# Substitutions at an antibody interface with a GIY-YIG nuclease

The target is a GIY-YIG nuclease family protein from Neisseriaceae.

Target sequence: MSYENILLAVDTLVRSPAVDYYLIGITRDVKGRRASYNSKAIGCKLFYILETDLDADSAIEMEERLFNEVTSNKQRLLYKKYNTLKRDNSHRASFGGRKGEDSNYSVYMAVWVKED

Starting antibody Fv, numbered sequentially along each chain: VH: QVQLQQSRAELARPGASVKMSCKASGYDFTKKSMQWVKQRPGQALEWIGYIVPILGSTKNNQKFKDKATLTADKSSSTAYMQLSSLTSDDSAVYYCARSHGDAFYWGQGTTLTVSS VL: DIVLTQSPAILSVTPGDSVSLSCRASQSVGNHLHWYQQRSHESPRLLITYANKLESGIPSRFSGNGSGTDFTLNINSVETEDFGMYFCQQGDYLPLTFGGGTKLEIK

Modelled complex:
């Protein structure tokens, strides 16, 4: 599965008029992260897994590259629908800090949909 | 079983370039970063950098930024390192290693000898 | 860069002796400290990850302990196959760095 295909999937989803805004992240705990986003306080309705079983270096680089790509052009829906707090405050890439002991990271896309 | 098969020993002249290979098997090559390490007798091992095969992105030790170029071919599950502008200081054994968390599983090494 | 200082540089022992090898980091690396064995003319072999986790297939006479800056590799009852070089490596901070090694040799 290629980076280009991951980006194509994100772009395709974001173009849907049902999508209000979205966020890209990484996690070693898909179940916990999905539950956190689906909480009443956050209200995220959809949670897509874009890639699995990455080591920490690969996951961090993927998150950074996807973030840079989707925010690279302010005229695109990828930019306009990206979570404004994260978009405008730069996504932090893990660097020189503590890495997880296991190499089982997933890349995810959290999606907020418009009201019925 | 993870296996990393490195290319044969190289003999080169000062000023030349060499390109070494590291063929991976026993795991999904695109899911784990590939590390490169230099070993000279009487000196500590030196981390050169890594490549993330799913992205083709790299992170290099600043010491090797202009010396080593890391690439990967996903279709052949092979990582490459090119060393440029060779000097006698580049004579060493070079290892590829697959990430295991932030530890390493090592290939057998490639010996480079640079002589006039 | 994090400097890893291994001591002693050379450790001469008789098979059956128990030994401890030291690795000290110039600043805390938490538990991100790994140990390797390198026999003559071989590539490094991963022994211990994250200070104290024994790798699959490594004999139980090997163990590790420590955290932060001070780490120890223990070998209970050294066997003839254990002679060679031992390196520590930190994975917490880029650039990744290695200790200078301890040579375990027959007395």
């Amino acid at each position: 599965m290629s980076y280009e295909n991951i980006l194509l999937a994100v772009d395709t989803l974001v173009r849907s008029p049902a999508v209000d805004y979205y966020l890209i992240g990484i996690t070693r705990d898909v179940k916990g992260r999905r539950a956190s986003y689906n909480s009443k306080a956050i209200g995220c309705k959809l949670f897509y897994i874009l890639e699995t079983d990455l080591d920490a270096d690969s996951a961090i680089e993927m998150e950074e590259r996807l973030f840079n790509e989707v925010t690279s052009n302010k005229q695109r829906l990828l930019y306009k629908k990206y979570n404004t707090l994260k978009r405008d405050n730069s996504h932090r890439a893990s660097f020189g800090g503590r890495k997880g002991e296991d190499s089982n990271y997933s890349v995810y896309m959290a999606v907020w949909v418009k009201e019925d | 079983q993870v296996q990393l098969q490195q290319s044969r020993a190289e003999l080169a002249r000062p000023g030349a370039s060499v390109k070494m290979s590291c063929k991976a098997s026993g795991y999904d090559f695109t899911k784990k970063s590939m590390q490169w390490v230099k070993q000279r007798p009487g000196q500590a091992l030196e981390w050169i950098g890594y490549i993330v095969p799913i992205l083709g992105s790299t992170k290099n030790n600043q010491k090797f930024k202009d010396k080593a170029t890391l690439t990967a071919d996903k279709s052949s599950s092979t990582a490459y390192m090119q060393l440029s502008s060779l000097t006698s200081d580049d004579s060493a054994v070079y290892y590829c290693a697959r990430s295991h968390g932030d530890a390493f599983y090592w290939g057998q090494g490639t010996t480079l000898t640079v002589s006039s | 860069d994090i400097v890893l200082t291994q001591s002693p540089a050379i450790l001469s022992v008789t098979p059956g002796d128990s030994v401890s090898l030291s690795c000290r980091a110039s600043q805390s690396v938490g538990n991100h400290l790994h140990w390797y064995q390198q026999r003559s003319h071989e590539s490094p072999r991963l022994l211990i990850t994250y200070a104290n986790k024994l790798e699959s297939g490594i004999p139980s006479r090997f163990s590790g302990n420590g955290s932060g800056t001070d780490f120890t590799l223990n070998i209970n009852s050294v066997e003839t196959e254990d002679f060679g070089m031992y390196f520590c490596q930190q994975g917490d901070y880029l650039p990744l760095t290695f200790g200078g090694g301890t040579k375990l040799e027959i007395k």

Every structure and effect described here rests on a computer prediction of the interface, not on measurement.

## The light chain and its heavy-chain neighbours

The first variant changes light-chain aspartate 92 to tryptophan in CDR-L3, and computed binding goes up. The aspartate only grazes the target loop from Gly96 to Arg98, whereas tryptophan rests against Arg98. Its broad ring probably offers the long arginine side chain more surface to lie on. This variant becomes the running best.

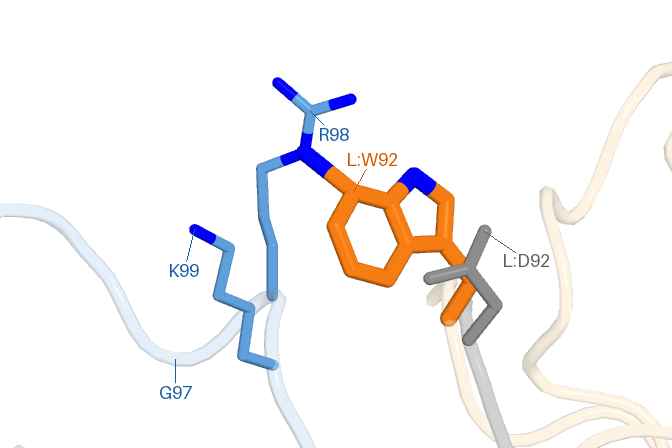
Light-chain aspartate 92 (gray) to tryptophan (orange), with target Gly97, Arg98 and Lys99 in blue. Here and below, any dashes link polar atoms that lie close in one sampled model; the description keeps to bonds found in a majority of the models.

Changing light-chain tyrosine 50 to arginine, in CDR-L2, makes the modelled interaction much weaker. The tyrosine lies against target Gly100 and Glu101 and hydrogen-bonds to their backbone. Losing that fit may be costly in this setting, but the variant cannot be placed reliably on the target, so the cause is uncertain. Tyrosine stays.

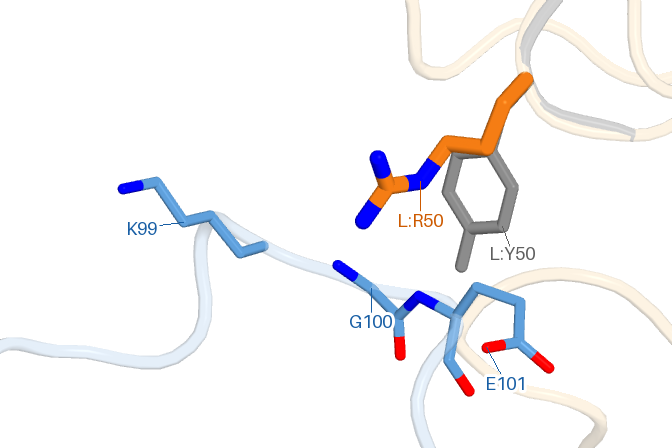
Light-chain tyrosine 50 to arginine, overlaid on the earlier pose beside target Lys99, Gly100 and Glu101.

The next variant combines heavy-chain serine 33 to glycine, valine 52 to tyrosine and glycine 101 to glutamate, one in each CDR, with light-chain histidine 32 to asparagine in CDR-L1. It is a far poorer predicted binder and is dropped. In the running best, heavy-chain Ser33 hydrogen-bonds to target Asp55, heavy-chain Val52 sits against target Ser58 and Glu61, and light-chain His32 bonds to the backbone of target Arg98. A lost hydroxyl or a crowding tyrosine could hurt, but there is no trustworthy pose to show either.

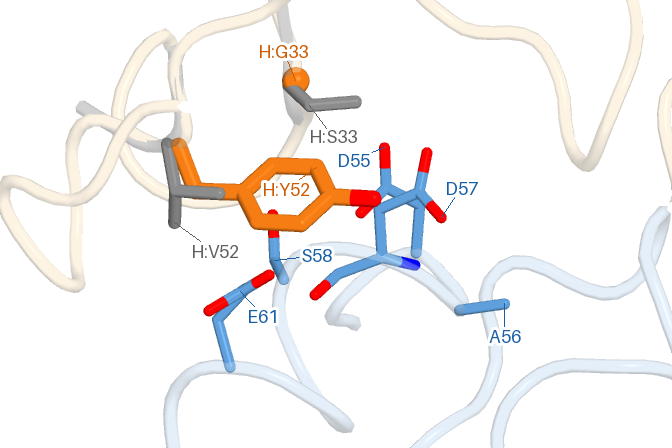
Heavy-chain valine 52 to tyrosine and serine 33 to glycine, overlaid on the earlier pose near target Asp55, Ser58 and Glu61.

Heavy-chain serine 99 to tyrosine, in CDR-H3, comes with light-chain histidine 32 to glutamate, tyrosine 50 to arginine and tryptophan 92 to glutamate. Computed binding is about level, and the running best stands. Light-chain Arg50 finds no steady partner, while Glu32 and, more faintly, Glu92 on that chain touch target Lys99. The arginine that was so damaging alone is tolerated here, perhaps because the new acids offset its charge. A substitution's effect can depend on its neighbours.

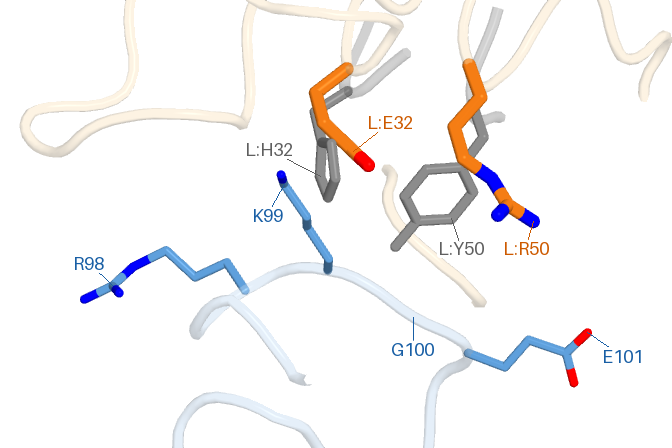
Light-chain tyrosine 50 to arginine and histidine 32 to glutamate, with the target loop from Arg98 to Glu101.

## CDR-H2 and the target helix

A variant with heavy-chain tyrosine 50 to threonine, valine 52 to threonine and leucine 55 to isoleucine in CDR-H2, plus aspartate 102 to asparagine in CDR-H3, is disfavored by the calculation and set aside. Heavy-chain Tyr50 leans on target Asp57 and hydrogen-bonds to target Glu61, whereas threonine scarcely reaches Asp57. All three altered CDR-H2 positions lose touch with Glu61, and a new hydrogen bond to it from heavy-chain Ser57 apparently does not compensate.

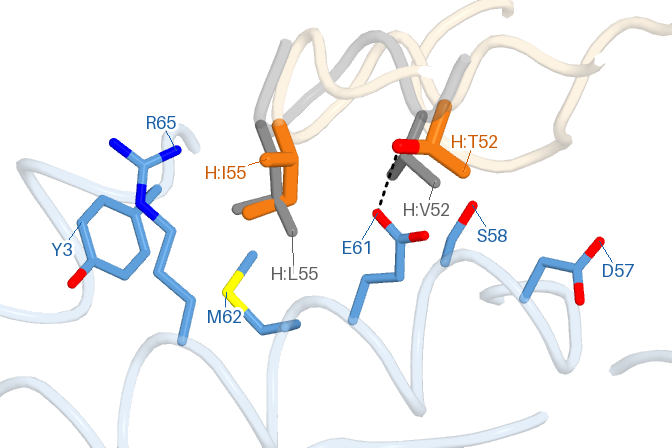
Heavy-chain leucine 55 to isoleucine and valine 52 to threonine, with target Tyr3, Asp57, Ser58, Glu61, Met62 and Arg65.

With heavy-chain tyrosine 50 to aspartate alone, computed binding goes down sharply. No dependable pose emerges, but the chemistry suggests a reason: the ring is gone, and a negative charge would face the target acids Asp57 and Glu61. The running best keeps its tyrosine.

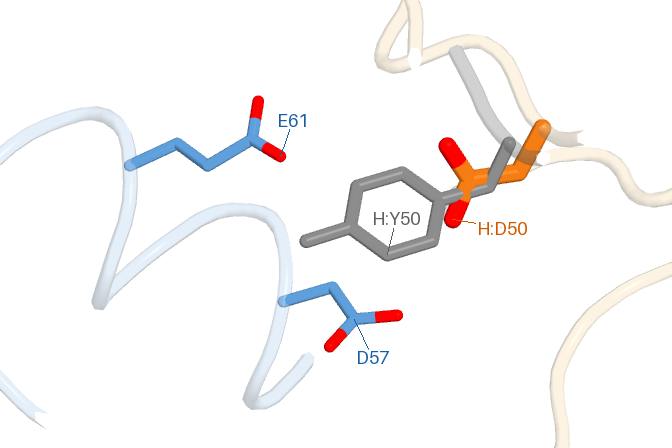
Heavy-chain tyrosine 50 to aspartate, beside target Asp57 and Glu61.

Heavy-chain valine 52 to alanine, leucine 55 to valine and serine 99 to asparagine are joined by light-chain leucine 94 to lysine, and the modelled interaction gets stronger. The smaller heavy-chain residues keep their partners: Ala52 meets target Ser58 and Glu61, and Val55 meets target Tyr3, Glu61, Met62 and Arg65. Heavy-chain Asn99 settles against target Asp55, which serine only brushed.

In CDR-L3, where leucine had no steady contact, light-chain Lys94 forms a salt bridge with target Asp57, although it also nears the like-charged target Arg98. That bridge is a plausible contributor, but no substitution is tested alone. All four enter the running best.

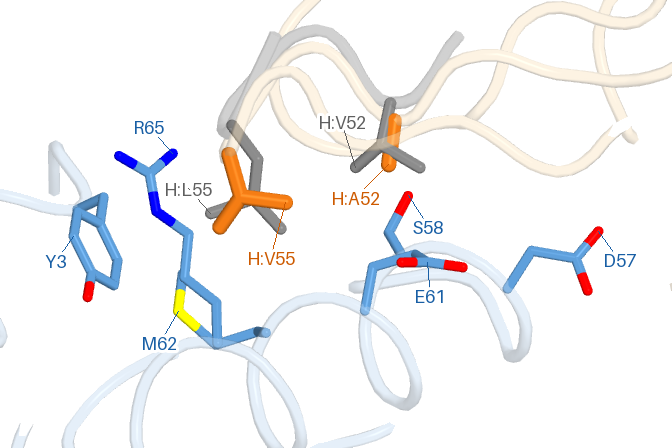
Heavy-chain leucine 55 to valine and valine 52 to alanine, with target Tyr3, Ser58, Glu61, Met62 and Arg65.

## Around target Asp55 and Asp57

Changing heavy-chain asparagine 99 to histidine gives a better predicted binder. This CDR-H3 position trades its packing against target Asp55 for a hydrogen bond to target Asp57, while light-chain His32 loses contact with target Arg98. The histidine ring seems to present a donor at a suitable reach for the carboxylate. It is carried forward.

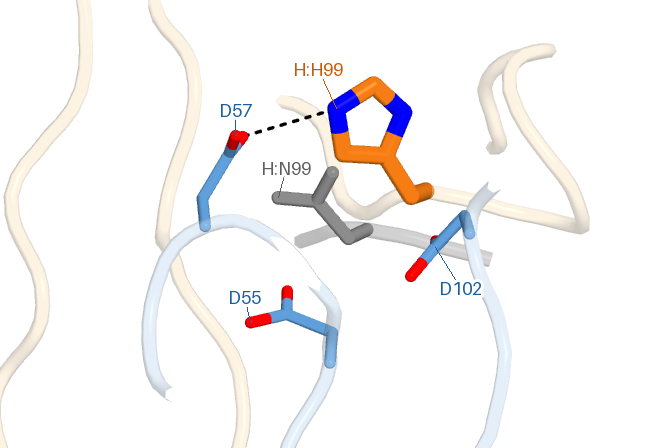
Heavy-chain asparagine 99 to histidine, with target Asp55, Asp57 and Asp102.

Heavy-chain serine 33 to aspartate and serine 57 to phenylalanine, together with light-chain tyrosine 93 to threonine and lysine 94 to isoleucine, are strongly disfavored by the calculation. The pose is unresolved, so only the old contacts offer clues. An acid replaces the serine that bonds to target Asp55, inviting repulsion, and isoleucine cannot keep the salt bridge to target Asp57. None of the four is kept.

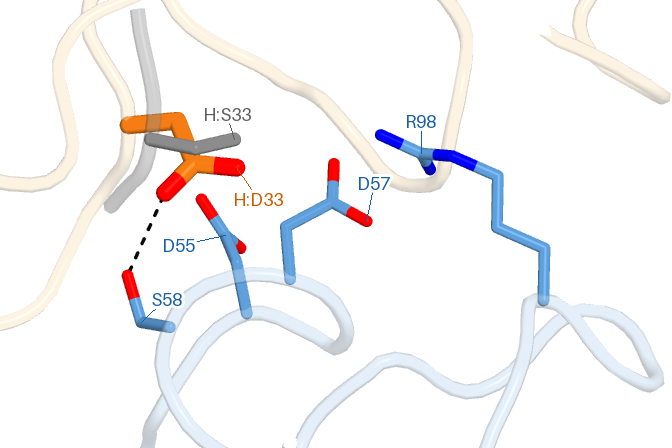
Heavy-chain serine 33 to aspartate, near target Asp55, Asp57, Ser58 and Arg98.

Heavy-chain histidine 100 to asparagine leaves computed binding essentially unchanged. Although it adjoins heavy-chain His99 in CDR-H3, this position makes no lasting contact with either side chain, which likely explains the indifference. The histidine stays.

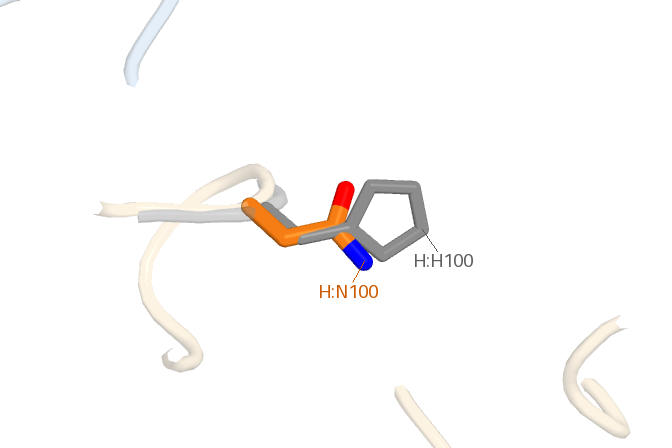
Heavy-chain histidine 100 to asparagine, with no target residue near enough to draw.

When a variant changes heavy-chain tyrosine 50 to alanine, the modelled interaction gets weaker. Alanine gives up both the packing and the hydrogen bond with target Glu61 and hardly reaches target Asp57. Heavy-chain Ser33 and Lys59 pick up contacts with these acids, seemingly too little to replace the tyrosine, which is retained. The penalty is milder than with aspartate, suggesting that negative charge adds a cost beyond the missing ring.

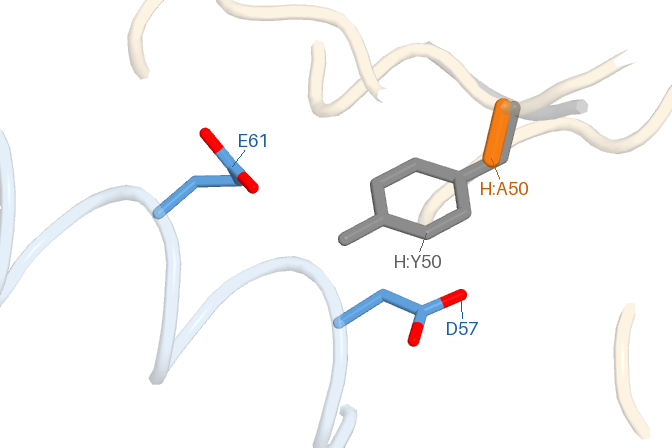
Heavy-chain tyrosine 50 to alanine, beside target Asp57 and Glu61.

The next variant carries heavy-chain tyrosine 50 to lysine and glycine 101 to arginine, with light-chain glycine 91 to asparagine and tryptophan 92 to leucine. Computed binding goes far down, and the variant is discarded. Heavy-chain Lys50 does form a salt bridge with target Asp57, but it leaves target Glu61, and heavy-chain Arg101 has no steady partner. Light-chain Trp92, which by now rests on target Lys99, gives way to a leucine that merely skims the loop. One added charge pair may be poor compensation for two aromatic rings.

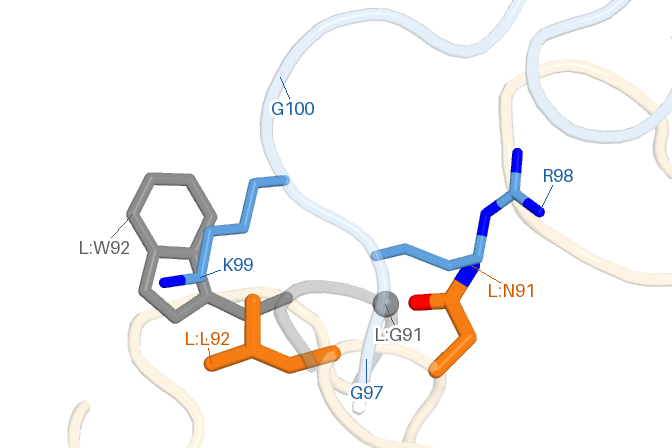
Light-chain tryptophan 92 to leucine and glycine 91 to asparagine, with the target loop from Gly97 to Gly100.

## CDR-H2 around target Glu61

Heavy-chain glycine 56 to aspartate is neither favored nor disfavored by the calculation, and is not adopted. Neither residue engages the target steadily. An added acid thus appears tolerable where it stays clear of the target's own acids.

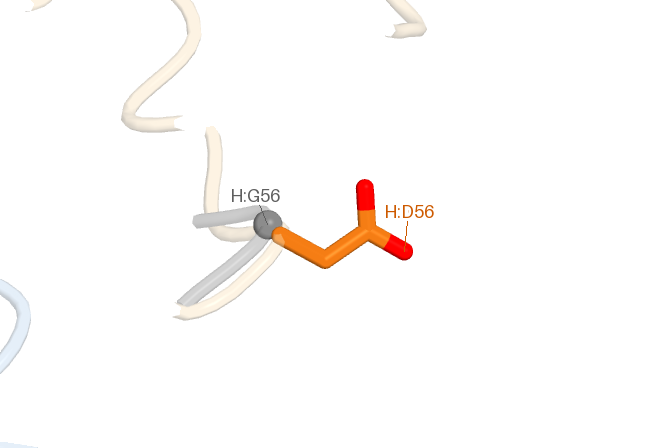
Heavy-chain glycine 56 to aspartate, with no target residue within drawing range.

Combining heavy-chain tyrosine 50 to lysine, valine 55 to aspartate and histidine 99 to arginine with light-chain tyrosine 93 to proline yields a much poorer predicted binder. Without a reliable pose, several explanations remain open. Aspartate would put charge where valine nestles against target Tyr3, Glu61 and Met62, two side chains that meet target Asp57 are replaced, and proline might reshape CDR-L3. The running best is unchanged.

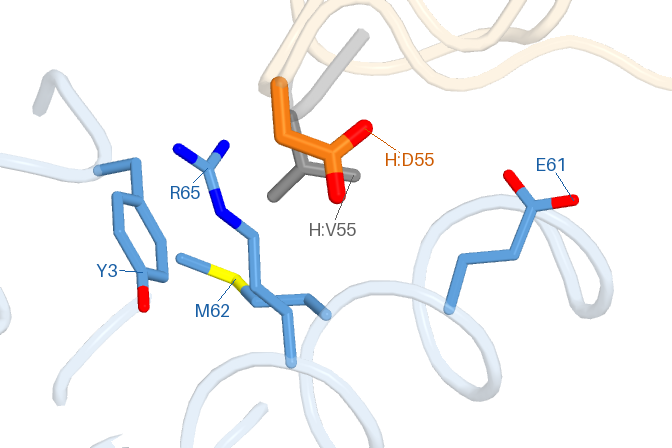
Heavy-chain valine 55 to aspartate, with target Tyr3, Glu61, Met62 and Arg65.

After heavy-chain tyrosine 50 to phenylalanine, the modelled interaction is about as strong as before. The ring still lies across target Asp57 and Glu61. The hydroxyl's hydrogen bond to Glu61 disappears, and heavy-chain Ser57 supplies one instead. Set beside the alanine result, this suggests that the ring matters more than the hydroxyl. Tyrosine remains in the running best.

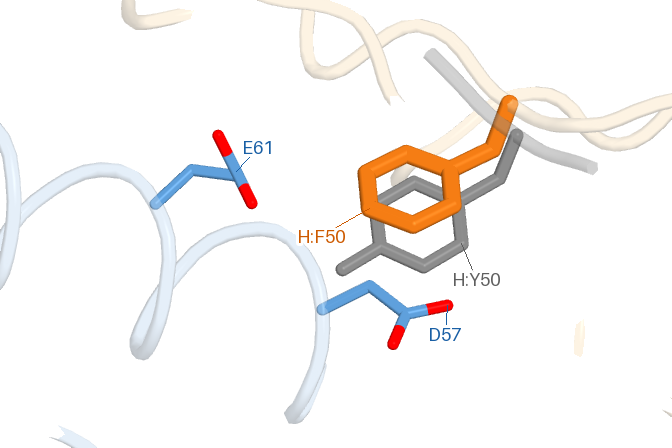
Heavy-chain tyrosine 50 to phenylalanine, beside target Asp57 and Glu61.

Heavy-chain tyrosine 50 to histidine, threonine 58 to phenylalanine and lysine 59 to serine, plus light-chain tyrosine 93 to phenylalanine, send computed binding steeply down. Heavy-chain His50 hydrogen-bonds to target Asp57, and heavy-chain Phe58 reaches target Glu64 and Arg65. However, the salt bridges from heavy-chain Lys59 to target Glu61 and Glu64 become serine hydrogen bonds. The antibody also shifts, and heavy-chain Lys32 loses its bridge to target Asp53. The lost charge pairs may outweigh the new contacts, and the variant is dropped.

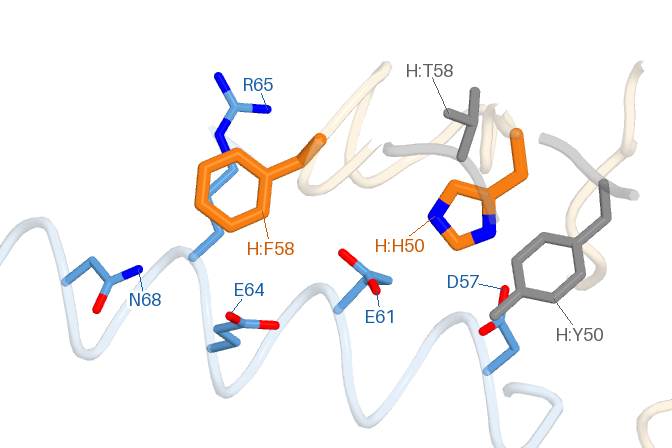
Heavy-chain tyrosine 50 to histidine and threonine 58 to phenylalanine, with target Asp57, Glu61, Glu64 and Arg65.

## CDR-H1 and the target strand

A variant with heavy-chain lysine 32 to isoleucine, tyrosine 50 to aspartate, threonine 58 to leucine and aspartate 102 to glycine is heavily disfavored by the calculation and is not kept. The isoleucine touches target Asp55 but loses the lysine's salt bridge and hydrogen bond to target Asp53. Heavy-chain Asp50 sits close to target Asp57, acid against acid. Since that substitution is very damaging alone, the cost of losing the lysine cannot be read from this result.

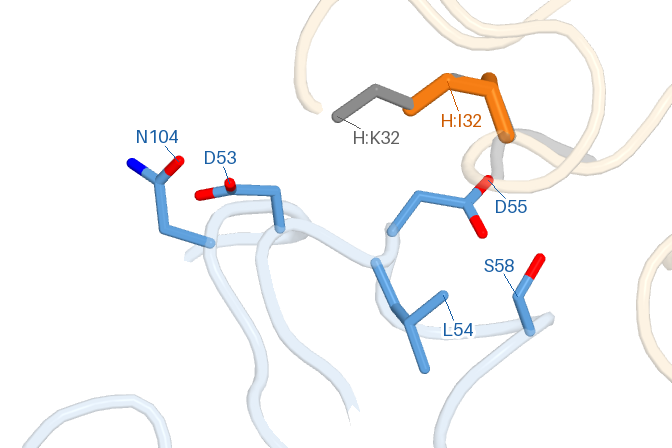
Heavy-chain lysine 32 to isoleucine, with target Asp53, Leu54, Asp55 and Ser58.

With heavy-chain lysine 31 to tyrosine and lysine 32 to serine, alongside light-chain histidine 32 to serine and lysine 94 to histidine, the modelled interaction gets far weaker. The three lysines had formed salt bridges with target Glu51, Asp53 and Asp57, respectively. In the shifted pose, heavy-chain Tyr31 keeps the backbone hydrogen bond to target Asp55 and light-chain His94 hydrogen-bonds to target Asp57, but all three bridges are gone. Removing so much positive charge opposite an acidic surface is a likely cause. The running best stands.

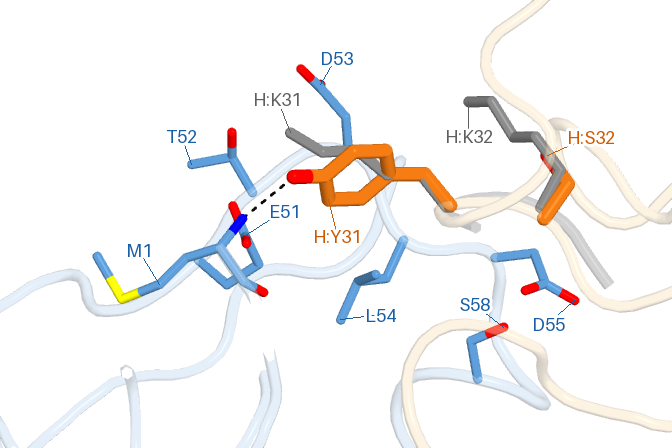
Heavy-chain lysine 31 to tyrosine and lysine 32 to serine, with target Met1, Glu51, Asp53, Leu54 and Asp55.

## The whole interface

The best design overall is the variant that introduced heavy-chain His99. It also carries heavy-chain Ala52 and Val55 and light-chain Trp92 and Lys94. It is a far better predicted binder than the starting antibody, and its interface is modelled with confidence.

Final sequence: VH: QVQLQQSRAELARPGASVKMSCKASGYDFTKKSMQWVKQRPGQALEWIGYIAPIVGSTKNNQKFKDKATLTADKSSSTAYMQLSSLTSDDSAVYYCARHHGDAFYWGQGTTLTVSS VL: DIVLTQSPAILSVTPGDSVSLSCRASQSVGNHLHWYQQRSHESPRLLITYANKLESGIPSRFSGNGSGTDFTLNINSVETEDFGMYFCQQGWYKPLTFGGGTKLEIK

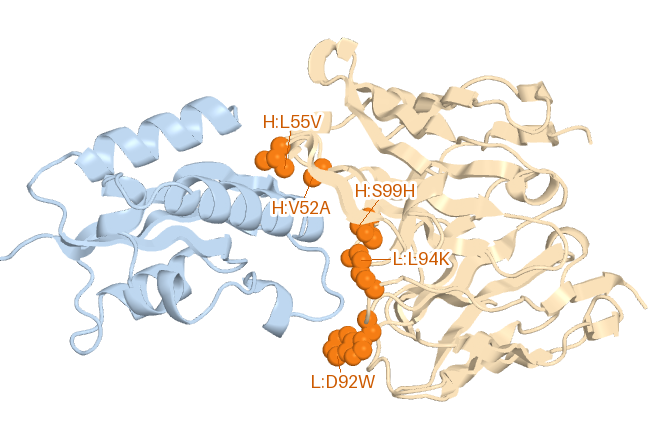
The final complex, with the target pale blue, the antibody pale orange and side chains that differ from the start as orange spheres.

The predictions favor a binder that meets this target's acidic strand and helix with positive charges and hydrogen-bond donors. Heavy-chain Lys31 and Lys32 pair with target Glu51 and Asp53, and heavy-chain Lys59 with target Glu61 and Glu64. Heavy-chain Ser33 bonds to target Asp55, while heavy-chain Gln35 and His99 and light-chain Lys94 converge on target Asp57. Of these, only His99 is tested alone; support for the rest comes from modelled contacts or combined substitutions.

For packing, the calculation prefers tyrosine or phenylalanine at heavy-chain position 50, and tryptophan over aspartate at light-chain position 92, beside the target's Arg98 and Lys99. Compact nonpolar side chains at heavy-chain positions 52 and 55 fit against the helix. Heavy-chain positions 56 and 100 make little difference in the substitutions tried.

The predictions argue against alanine and especially aspartate at heavy-chain position 50, against arginine on its own at light-chain position 50, and against combinations that remove the bridging lysines or place new acids opposite the target's own.